# A nanobody against a RelE/ParE family toxin

The site on this Desulfovibrionaceae type II toxin-antitoxin system RelE/ParE family toxin posed a mixed chemical problem: a strand offering backbone hydrogen bonds lay beside a helix bearing both positive and negative charges. A binder had to accommodate both at once. All structures and outcomes here were computed, with no experiment behind them.

Target sequence: MKILYWVGDAKENLREFRGTVQDEAGTTLRKIQYGQTPVSACPLNNLAKGVTGVYELKIDHDKETYRVVYVAKLAKGVYVLHAFLKKSKSGIGIPPKDKDIILRRYKMARQHDGA

Starting nanobody: QVQLVESGGGVVQAGGSLRLSCAASGSNISIDYGAWYRQAPGNVRRLVAAIYVRKGKINYEDSVRGRFTISRDNAENTVSLQMNSLKPEDTAIYYCNVGALFIIPGIIAESWGQGTQVTVSS

Backbone model:
């Protein structure tokens, strides 16, 4: 079972979600720690040049969609980079603010993995 | 990886009290967050209480607010859950969840305890 790492305030962000969403995210992340790729996980391609292996979990609750972004191909474990609620009015794709957070934390995870 | 030792579970009468303790072993570690989860048969593991050290924030599930108190002892690297006014509905396996810093700032390694049974009889 891979170690789960939380980058920056990703754990704090997830804990602000509804309790049932937190429970589903935790259960799904545990499966990822055992090497599974859940059906709810979608690859995030084209975040930036050279950024690969980043996935997002989409967790629907009522009319809300929660996103948990992670990378699992790294040697030391699974790194949760970001967790956020995507409002239905925010358009298609990841909002620029959240994308910037994901990219910065991907670099942190890569550095930690190489250390 | 941080090793966790849970203690304090058991059988207690309704209205009674128990104190759960979770000790994190290792040198030069700092607890960033501590939490207790519980799992009743047939249910998913659910958050009971959490303490975030850096932000000084404490969260409780609504059903335990006012009865349970989560605390952290930094010197002993221990996360504790004082459970008062226990009800049969509190019967579950209780799991300690700890995030620790000991390598690179801003990356937190998560660990789980093995679980301790709490049974509240009428």
């Amino acid at each position: 079972m891979k170690i789960l790492y939380w980058v920056g305030d990703a754990k704090e962000n997830l804990r602000e979600f509804r309790g049932t969403v937190q429970d589903e995210a935790g259960t799904t992340l545990r499966k990822i720690q055992y090497g599974q790729t859940p059906v709810s996980a979608c690859p995030l391609n084209n975040l930036a040049k050279g950024v690969t292996g980043v996935y997002e979990l989409k967790i629907d609750h009522d009319k809300e969609t929660y996103r948990v972004v992670y990378v699992a191909k790294l040697a030391k474990g699974v790194y949760v980079l970001h967790a956020f609620l995507k409002k239905s009015k925010s358009g298609i794709g990841i909002p620029p603010k959240d994308k910037d957070i994901i990219l910065r934390r991907y670099k942190m995870a890569r550095q930690h993995d190489g250390a | 990886q941080v090793q966790l030792v849970e203690s304090g579970g058991g059988v207690v009468q309704a209205g009674g009290s128990l104190r759960l303790s979770c000790a994190a072993s290792g040198s030069n570690i700092s607890i960033d967050y501590g939490a207790w989860y519980r799992q009743a048969p047939g249910n998913v593991r659910r958050l009971v209480a959490a303490i975030y050290v850096r932000k000084g924030k404490i969260n409780y599930e609504d059903s335990v607010r006012g009865r349970f108190t989560i605390s952290r002892d930094n010197a002993e690297n221990t996360v504790s859950l004082q459970m008062n006014s226990l009800k049969p509905e509190d019967t579950a396996i209780y799991y300690c969840n700890v995030g620790a810093l000991f390598i690179i700032p801003g990356i937190i390694a998560e660990s789980w305890g093995q679980g301790t049974q709490v049974t509240v009889s009428s």

Numbering is sequential along each chain rather than by an antibody scheme. Residues belong to the binder unless marked as the target's. Each round mutated the baseline, the best design up to that point.

## The loops around the target strand and helices

Round 1 combined D32R/G56N/A100V/I104E. Only I104 had a steady contact, against target H112. Predicted affinity was lower, and no reliable complex emerged. Placing a charge where a hydrophobic side chain had packed may have hurt, but the four effects could not be separated.

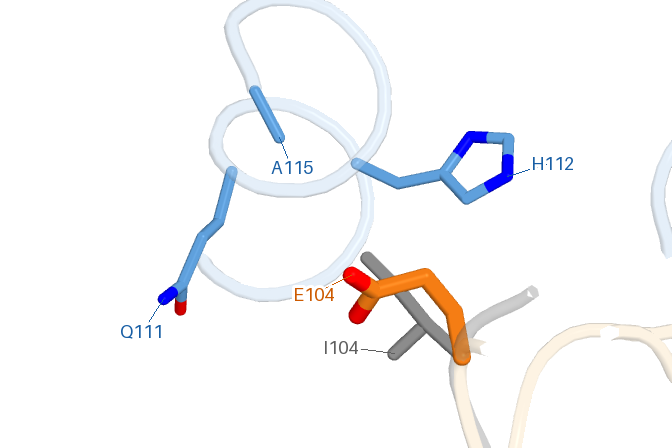
I104E near target Q111, H112 and A115, with the old side chain gray, the new one orange and target residues blue. Dashes in these pictures mark polar contacts in a single prediction; the text goes by what most predictions agree on, which may be fewer bonds.

Round 2 tried G34A/Y52D/I104G/I108Y. G34 had no lasting contact, Y52 lay against target R15, I104 met target H112, and the I108 backbone bonded to that of target W6. The result was a predicted loss. With the binding arrangement uncertain, no single cause could be identified.

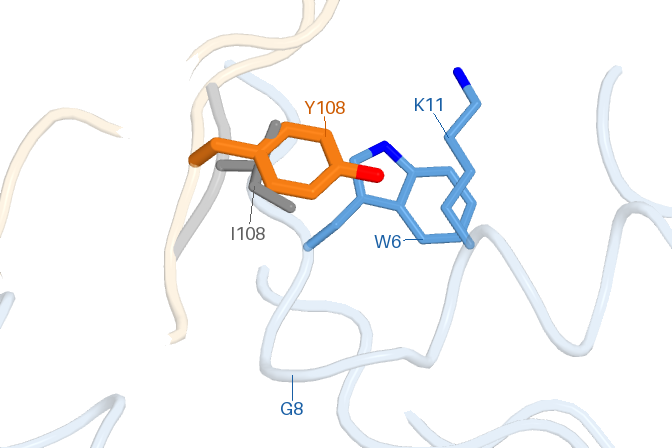
I108Y beside target W6, G8 and K11.

In round 3, Y33L replaced a CDR1 tyrosine that hydrogen-bonded to target W6 and rested against target K11. This was predicted to be harmful, and the model could not place the binder confidently. Leucine lacks both the ring and the hydroxyl, so the starting interface probably relied on one or both.

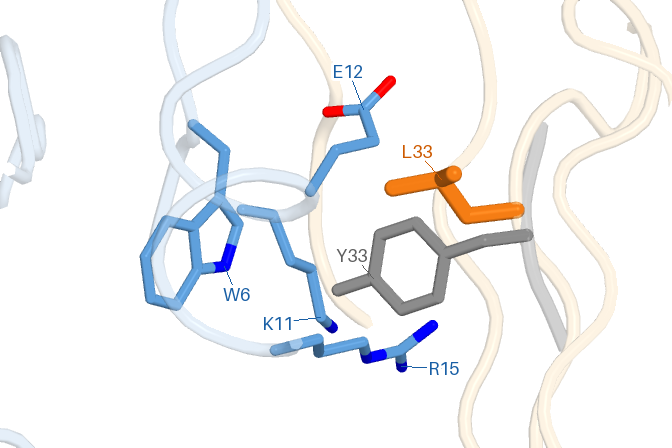
Y33L among target W6, K11, E12 and R15.

Round 4, Y33Q/K55R, changed the same tyrosine along with a CDR2 lysine lying against target E12. The pair was inferior by the score and gave no dependable pose. Glutamine can hydrogen-bond and arginine keeps the positive charge, but that apparently did not suffice in this background.

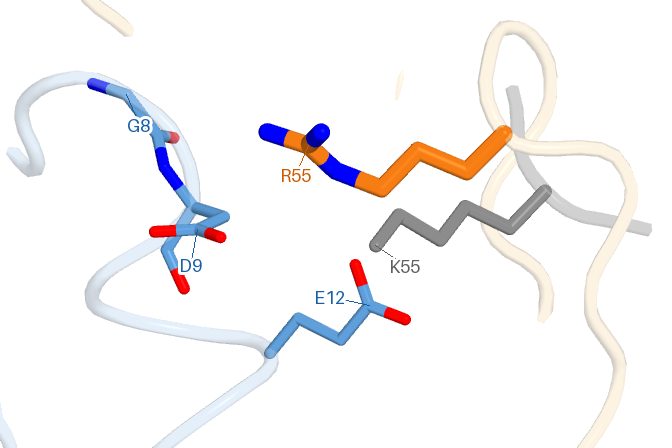
K55R near target G8, D9 and E12.

## CDR2 and the charged helix

Round 5 made N59D at a CDR2 residue that only grazed target R15. It was predicted to be harmless but no help, so the baseline stayed. D59 made no steady contact, suggesting that it sat too far out to use the arginine's charge.

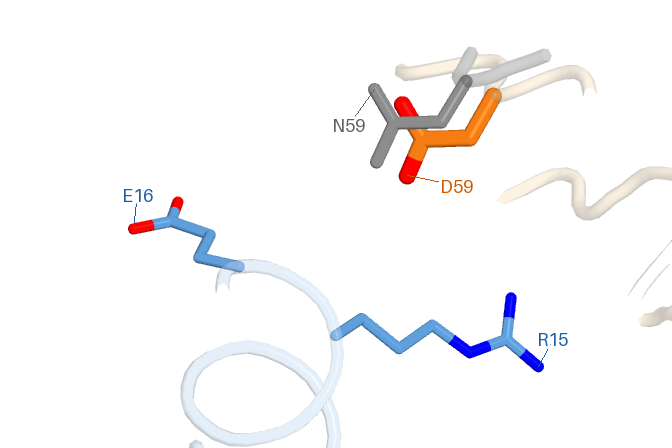
N59D near target R15 and E16.

Round 6 introduced Y33Q/Y52E/K55R/G106N. The old residues had touched target W6 and K11 (Y33), R15 (Y52), E12 (K55) and the G8 backbone (G106). Predicted affinity was higher, and this became the baseline.

Q33 lay against target K11 and hydrogen-bonded to target R15, which E52 also touched. R55 kept target E12 and added a salt bridge to target E16, while N106 preserved the backbone bond. Elsewhere, N97 gained a hydrogen bond to target K11, and I104 left target H112. Since Y33Q/K55R alone had lost ground, Y52E, G106N or both made the difference, possibly in concert with that pair. An acid facing the target's arginine and a base facing its glutamates plausibly suited the helix.

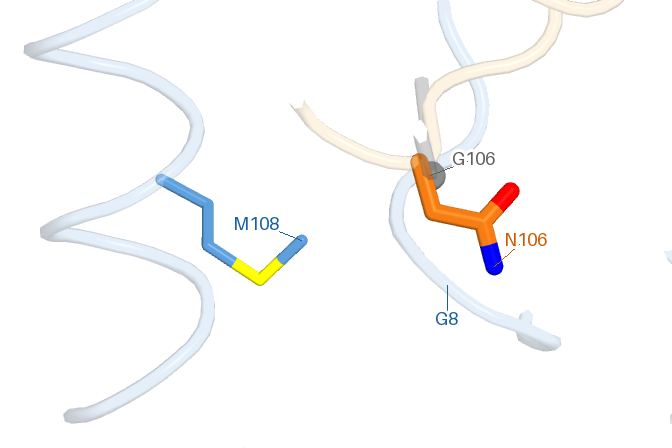
G106N beside target G8 and M108.

## CDR3, the strand edge and the target's C-terminal helix

Round 7 tested R55Y/F102K/I108Y/A109W. R55 had engaged target E12 and E16, F102 brushed target H112, I108 paired with the target W6 backbone, and A109 sat against target Y5. By the model, the variant was far less likely to bind, and its placement was unresolved. Losing a salt bridge and crowding the paired strand with large rings were both possible causes.

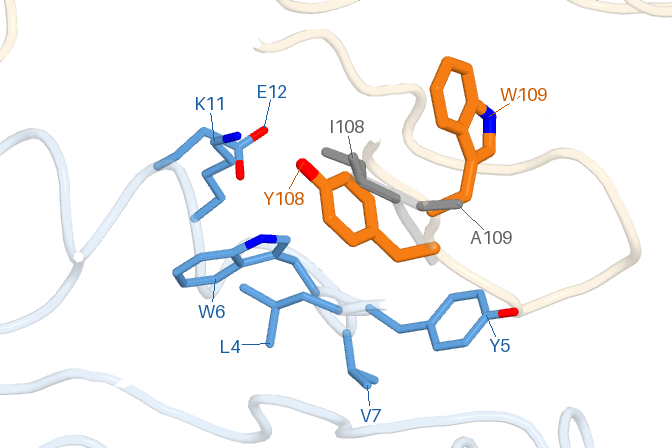
I108Y/A109W, laid onto the earlier design's pose, with target L4, Y5, W6, V7, K11 and E12.

Round 8 made I103P at a CDR3 position without steady target contact. It was predicted to be helpful and was carried forward. The proline made no contact either, while E52 slipped off target R15 and came near the like-charged target E12. The contacts did not explain the gain; proline may have stiffened the loop in a useful shape.

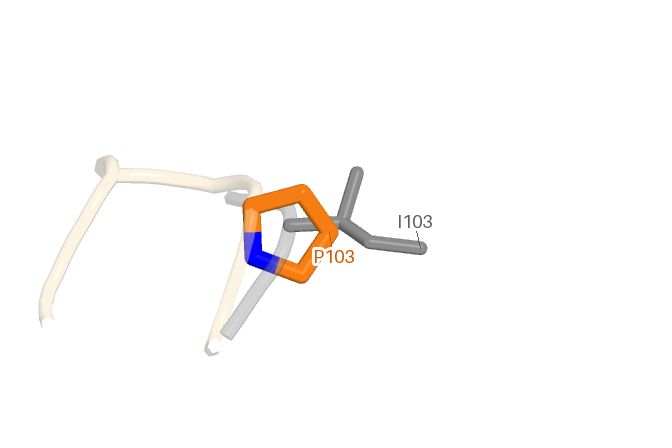
I103P, with no target residue close enough to be drawn.

In round 9, F102L/P105L replaced a phenylalanine that skimmed target H112 and a proline touching target M108, Q111 and H112. The pair brought a predicted gain and joined the baseline. Both leucines settled against target H112, perhaps fitting around its ring more snugly. E52 returned to target R15, away from target E12, and N106 packed against target G8, although N97 lost its bond to target K11 and I107 its contact with target Y79. Neither leucine could be credited alone.

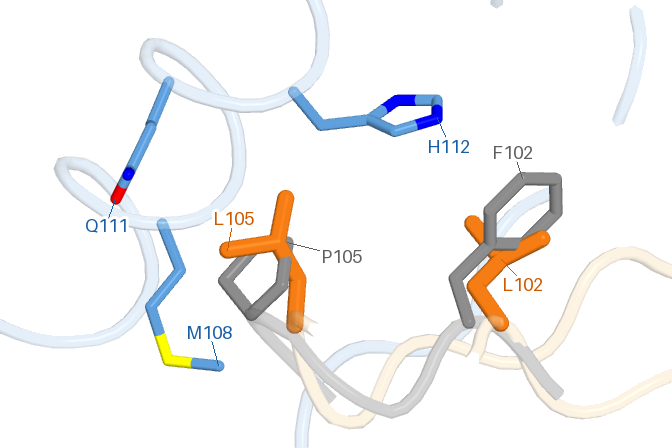
F102L/P105L beside target M108, Q111 and H112.

Round 10 applied L102R/L105Y/I107R/A109V. The leucines had met target H112, I107 had covered target Y5, V7 and H112, and A109 had touched target Y5. Predicted affinity was much lower. The binder adopted a different pose, with R102, Y105 and V109 making no steady contact. R107 instead lay against target W6 and the like-charged K11, and formed a salt bridge with target E12. That bridge evidently did not make up for the disrupted hydrophobic patch.

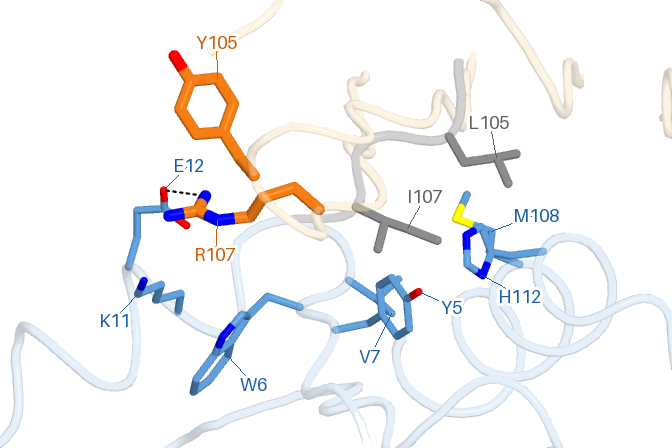
I107R/L105Y with target Y5, W6, V7, K11, E12, M108 and H112.

## The charged residues and their neighbors

Round 11 paired R55H/E110F. R55 had bridged to target E16 and touched target E12. E110, in CDR3, had packed against target L4 and paired with its backbone, hydrogen-bonded to target W6, and formed a salt bridge with target K11. The predicted loss was large, with no trustworthy complex. Removing charge from two separate anchors was the likely reason.

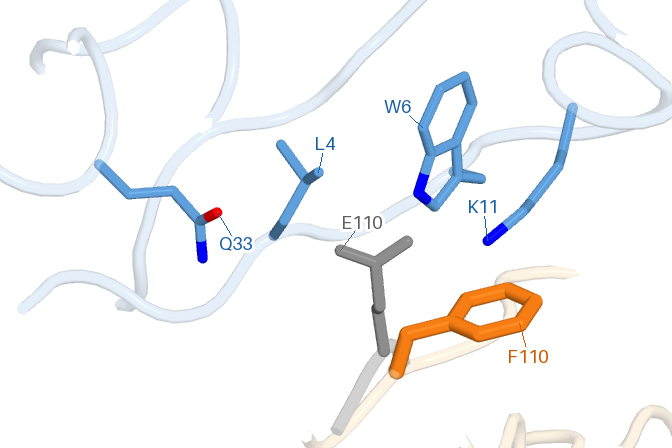
E110F near target L4, W6, K11 and Q33.

Round 12 combined E52D/R54T/R55Y/N97K. E52 had lain against target R15 and near target E16, R54 and R55 had formed salt bridges with target E12 and E16 respectively, and N97 had lightly touched target K11 and R15. The variant was far inferior by the score and could not be positioned reliably. It probably suffered from losing both arginines while gaining a lysine near positive target residues.

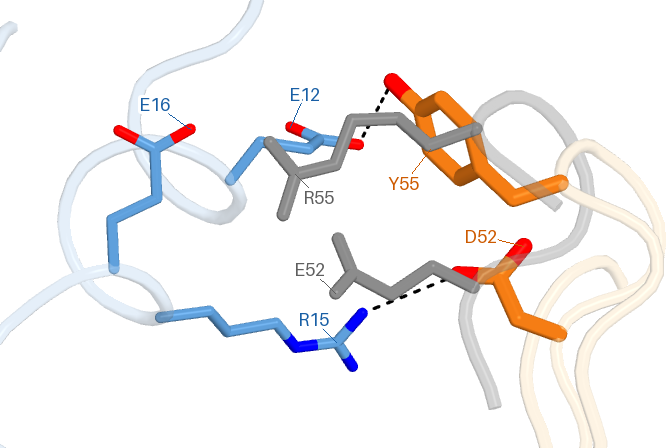
R55Y/E52D facing target E12, R15 and E16.

Round 13 tried D32L/A50G/R55N/L102S. D32 had sat near the like-charged target E12, A50 against target R15, R55 against target E12 and E16, and L102 against target H112. The set was predicted to be very harmful. L32 made no steady contact, and G50, N55 and S102 only grazed target R15, E12 and H112 respectively. Framework W112 also left target R30. L47 reached target R15 and E52 formed a salt bridge with it, though E52 also neared target E12. The smaller side chains seemed to give up more than this rearrangement recovered.

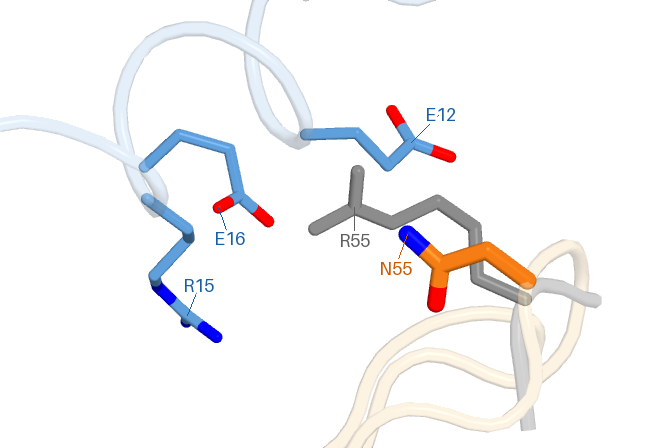
R55N with target E12, R15 and E16.

Round 14, Q33Y/L105T, restored the original tyrosine where glutamine touched target K11, and replaced a leucine resting on target H112. The model judged it less likely to bind. Y33 still met target K11 but did not regain its bond to target W6. T105 made no steady contact, and W112 lost target R30. Threonine may have been too short and polar, though the tyrosine could have contributed.

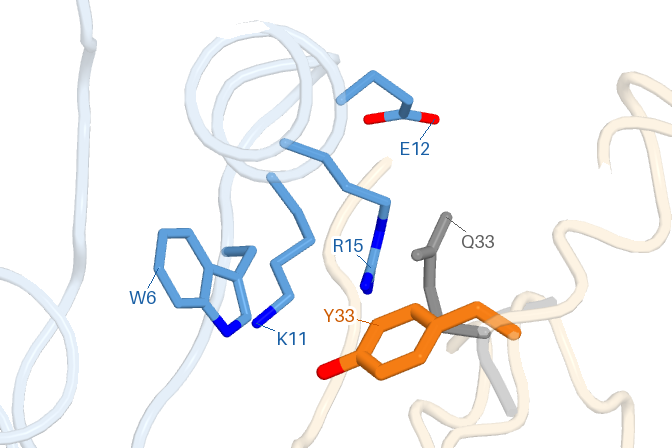
Q33Y among target W6, K11, E12 and R15.

Round 15 made E110M alone, changing the glutamate that engaged target L4, W6 and K11. Predicted affinity fell sharply, and no convincing pose remained. Methionine has similar reach and can make the same backbone bond, so the carboxylate was probably what mattered, consistent with round 11.

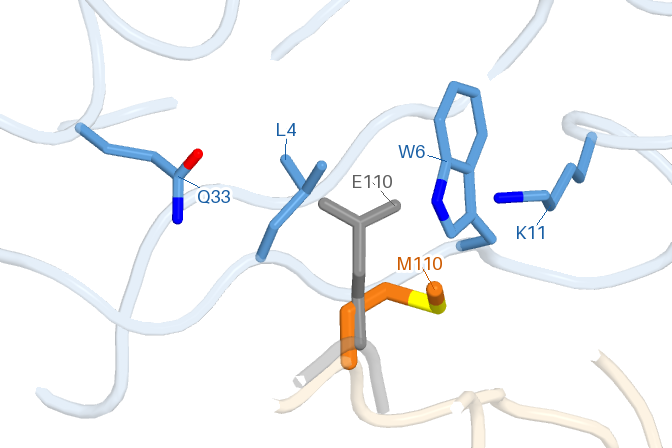
E110M near target L4, W6, K11 and Q33.

Round 16 introduced A50G/R54I/L102V/N106V. These positions had contacted target R15, E12, H112 and G8 respectively. A large predicted loss followed, and the complex was again uncertain. The removed salt bridge, reduced packing or a branched valine straining the loop could each have contributed.

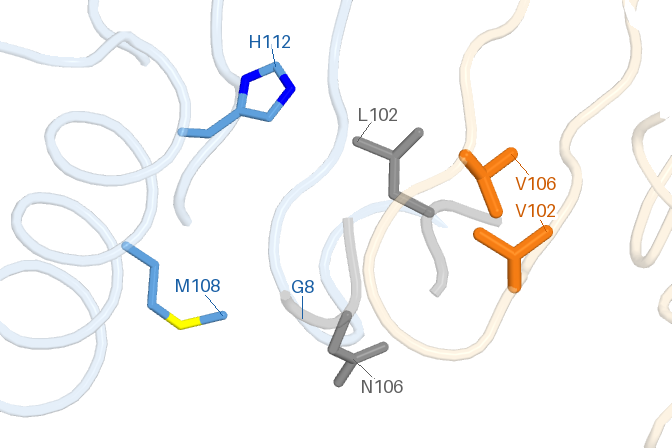
N106V/L102V, laid onto the earlier design's pose, with target G8, M108 and H112.

Round 17 isolated R55N, replacing the arginine that lay against target E12 and bridged to target E16. It was inferior by the score. N55 merely brushed target E12, and W112 lost target R30, although E52 gained a salt bridge to target R15. The short, neutral amide apparently could not stand in for arginine. The loss was smaller than in round 13, suggesting that the other mutations there had added to the damage.

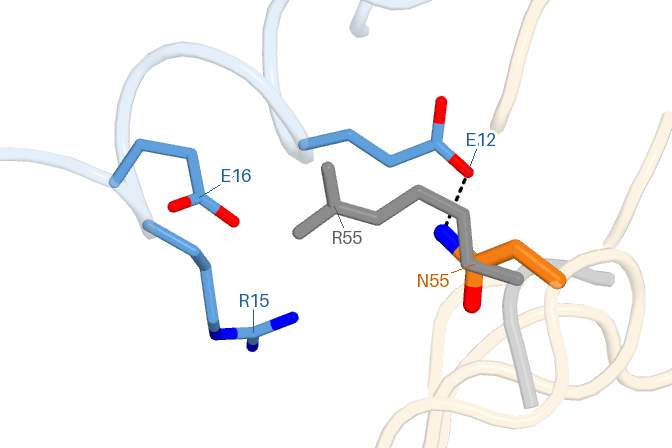
R55N facing target E12, R15 and E16.

## What the site wanted

The best design came from round 9 and carried Y33Q/Y52E/K55R/F102L/I103P/P105L/G106N. It was far superior to the start by the score, with a confidently predicted interface.

Final nanobody: QVQLVESGGGVVQAGGSLRLSCAASGSNISIDQGAWYRQAPGNVRRLVAAIEVRRGKINYEDSVRGRFTISRDNAENTVSLQMNSLKPEDTAIYYCNVGALLPILNIIAESWGQGTQVTVSS

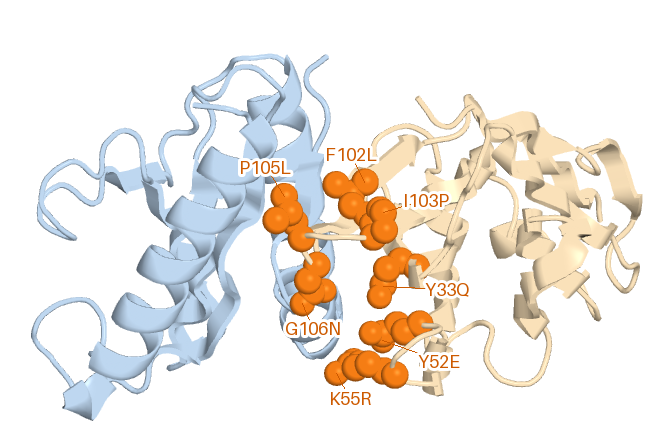
The final complex, with the target pale blue, the binder pale orange and side chains differing from the start as orange spheres.

The predictions favored CDR3 backbone pairing through N106, I108 and E110 with target G8, W6 and L4. Single mutations supported a glutamate at 110 for target W6 and K11, an arginine at 55 for target E12 and E16, and a proline at 103. Evidence from combinations and contacts favored hydrophobic side chains at 102, 105 and 107 around target H112, a small residue at 109 against target Y5, an acid at 52 facing target R15, and a base at 54 facing target E12. Glutamine at 33 was favored only alongside other mutations.

The predictions argued against neutralizing 55 or 110. Less certainly, because these mutations came in groups, they also disfavored charged or small polar residues in the hydrophobic patch and bulky rings at 108 and 109.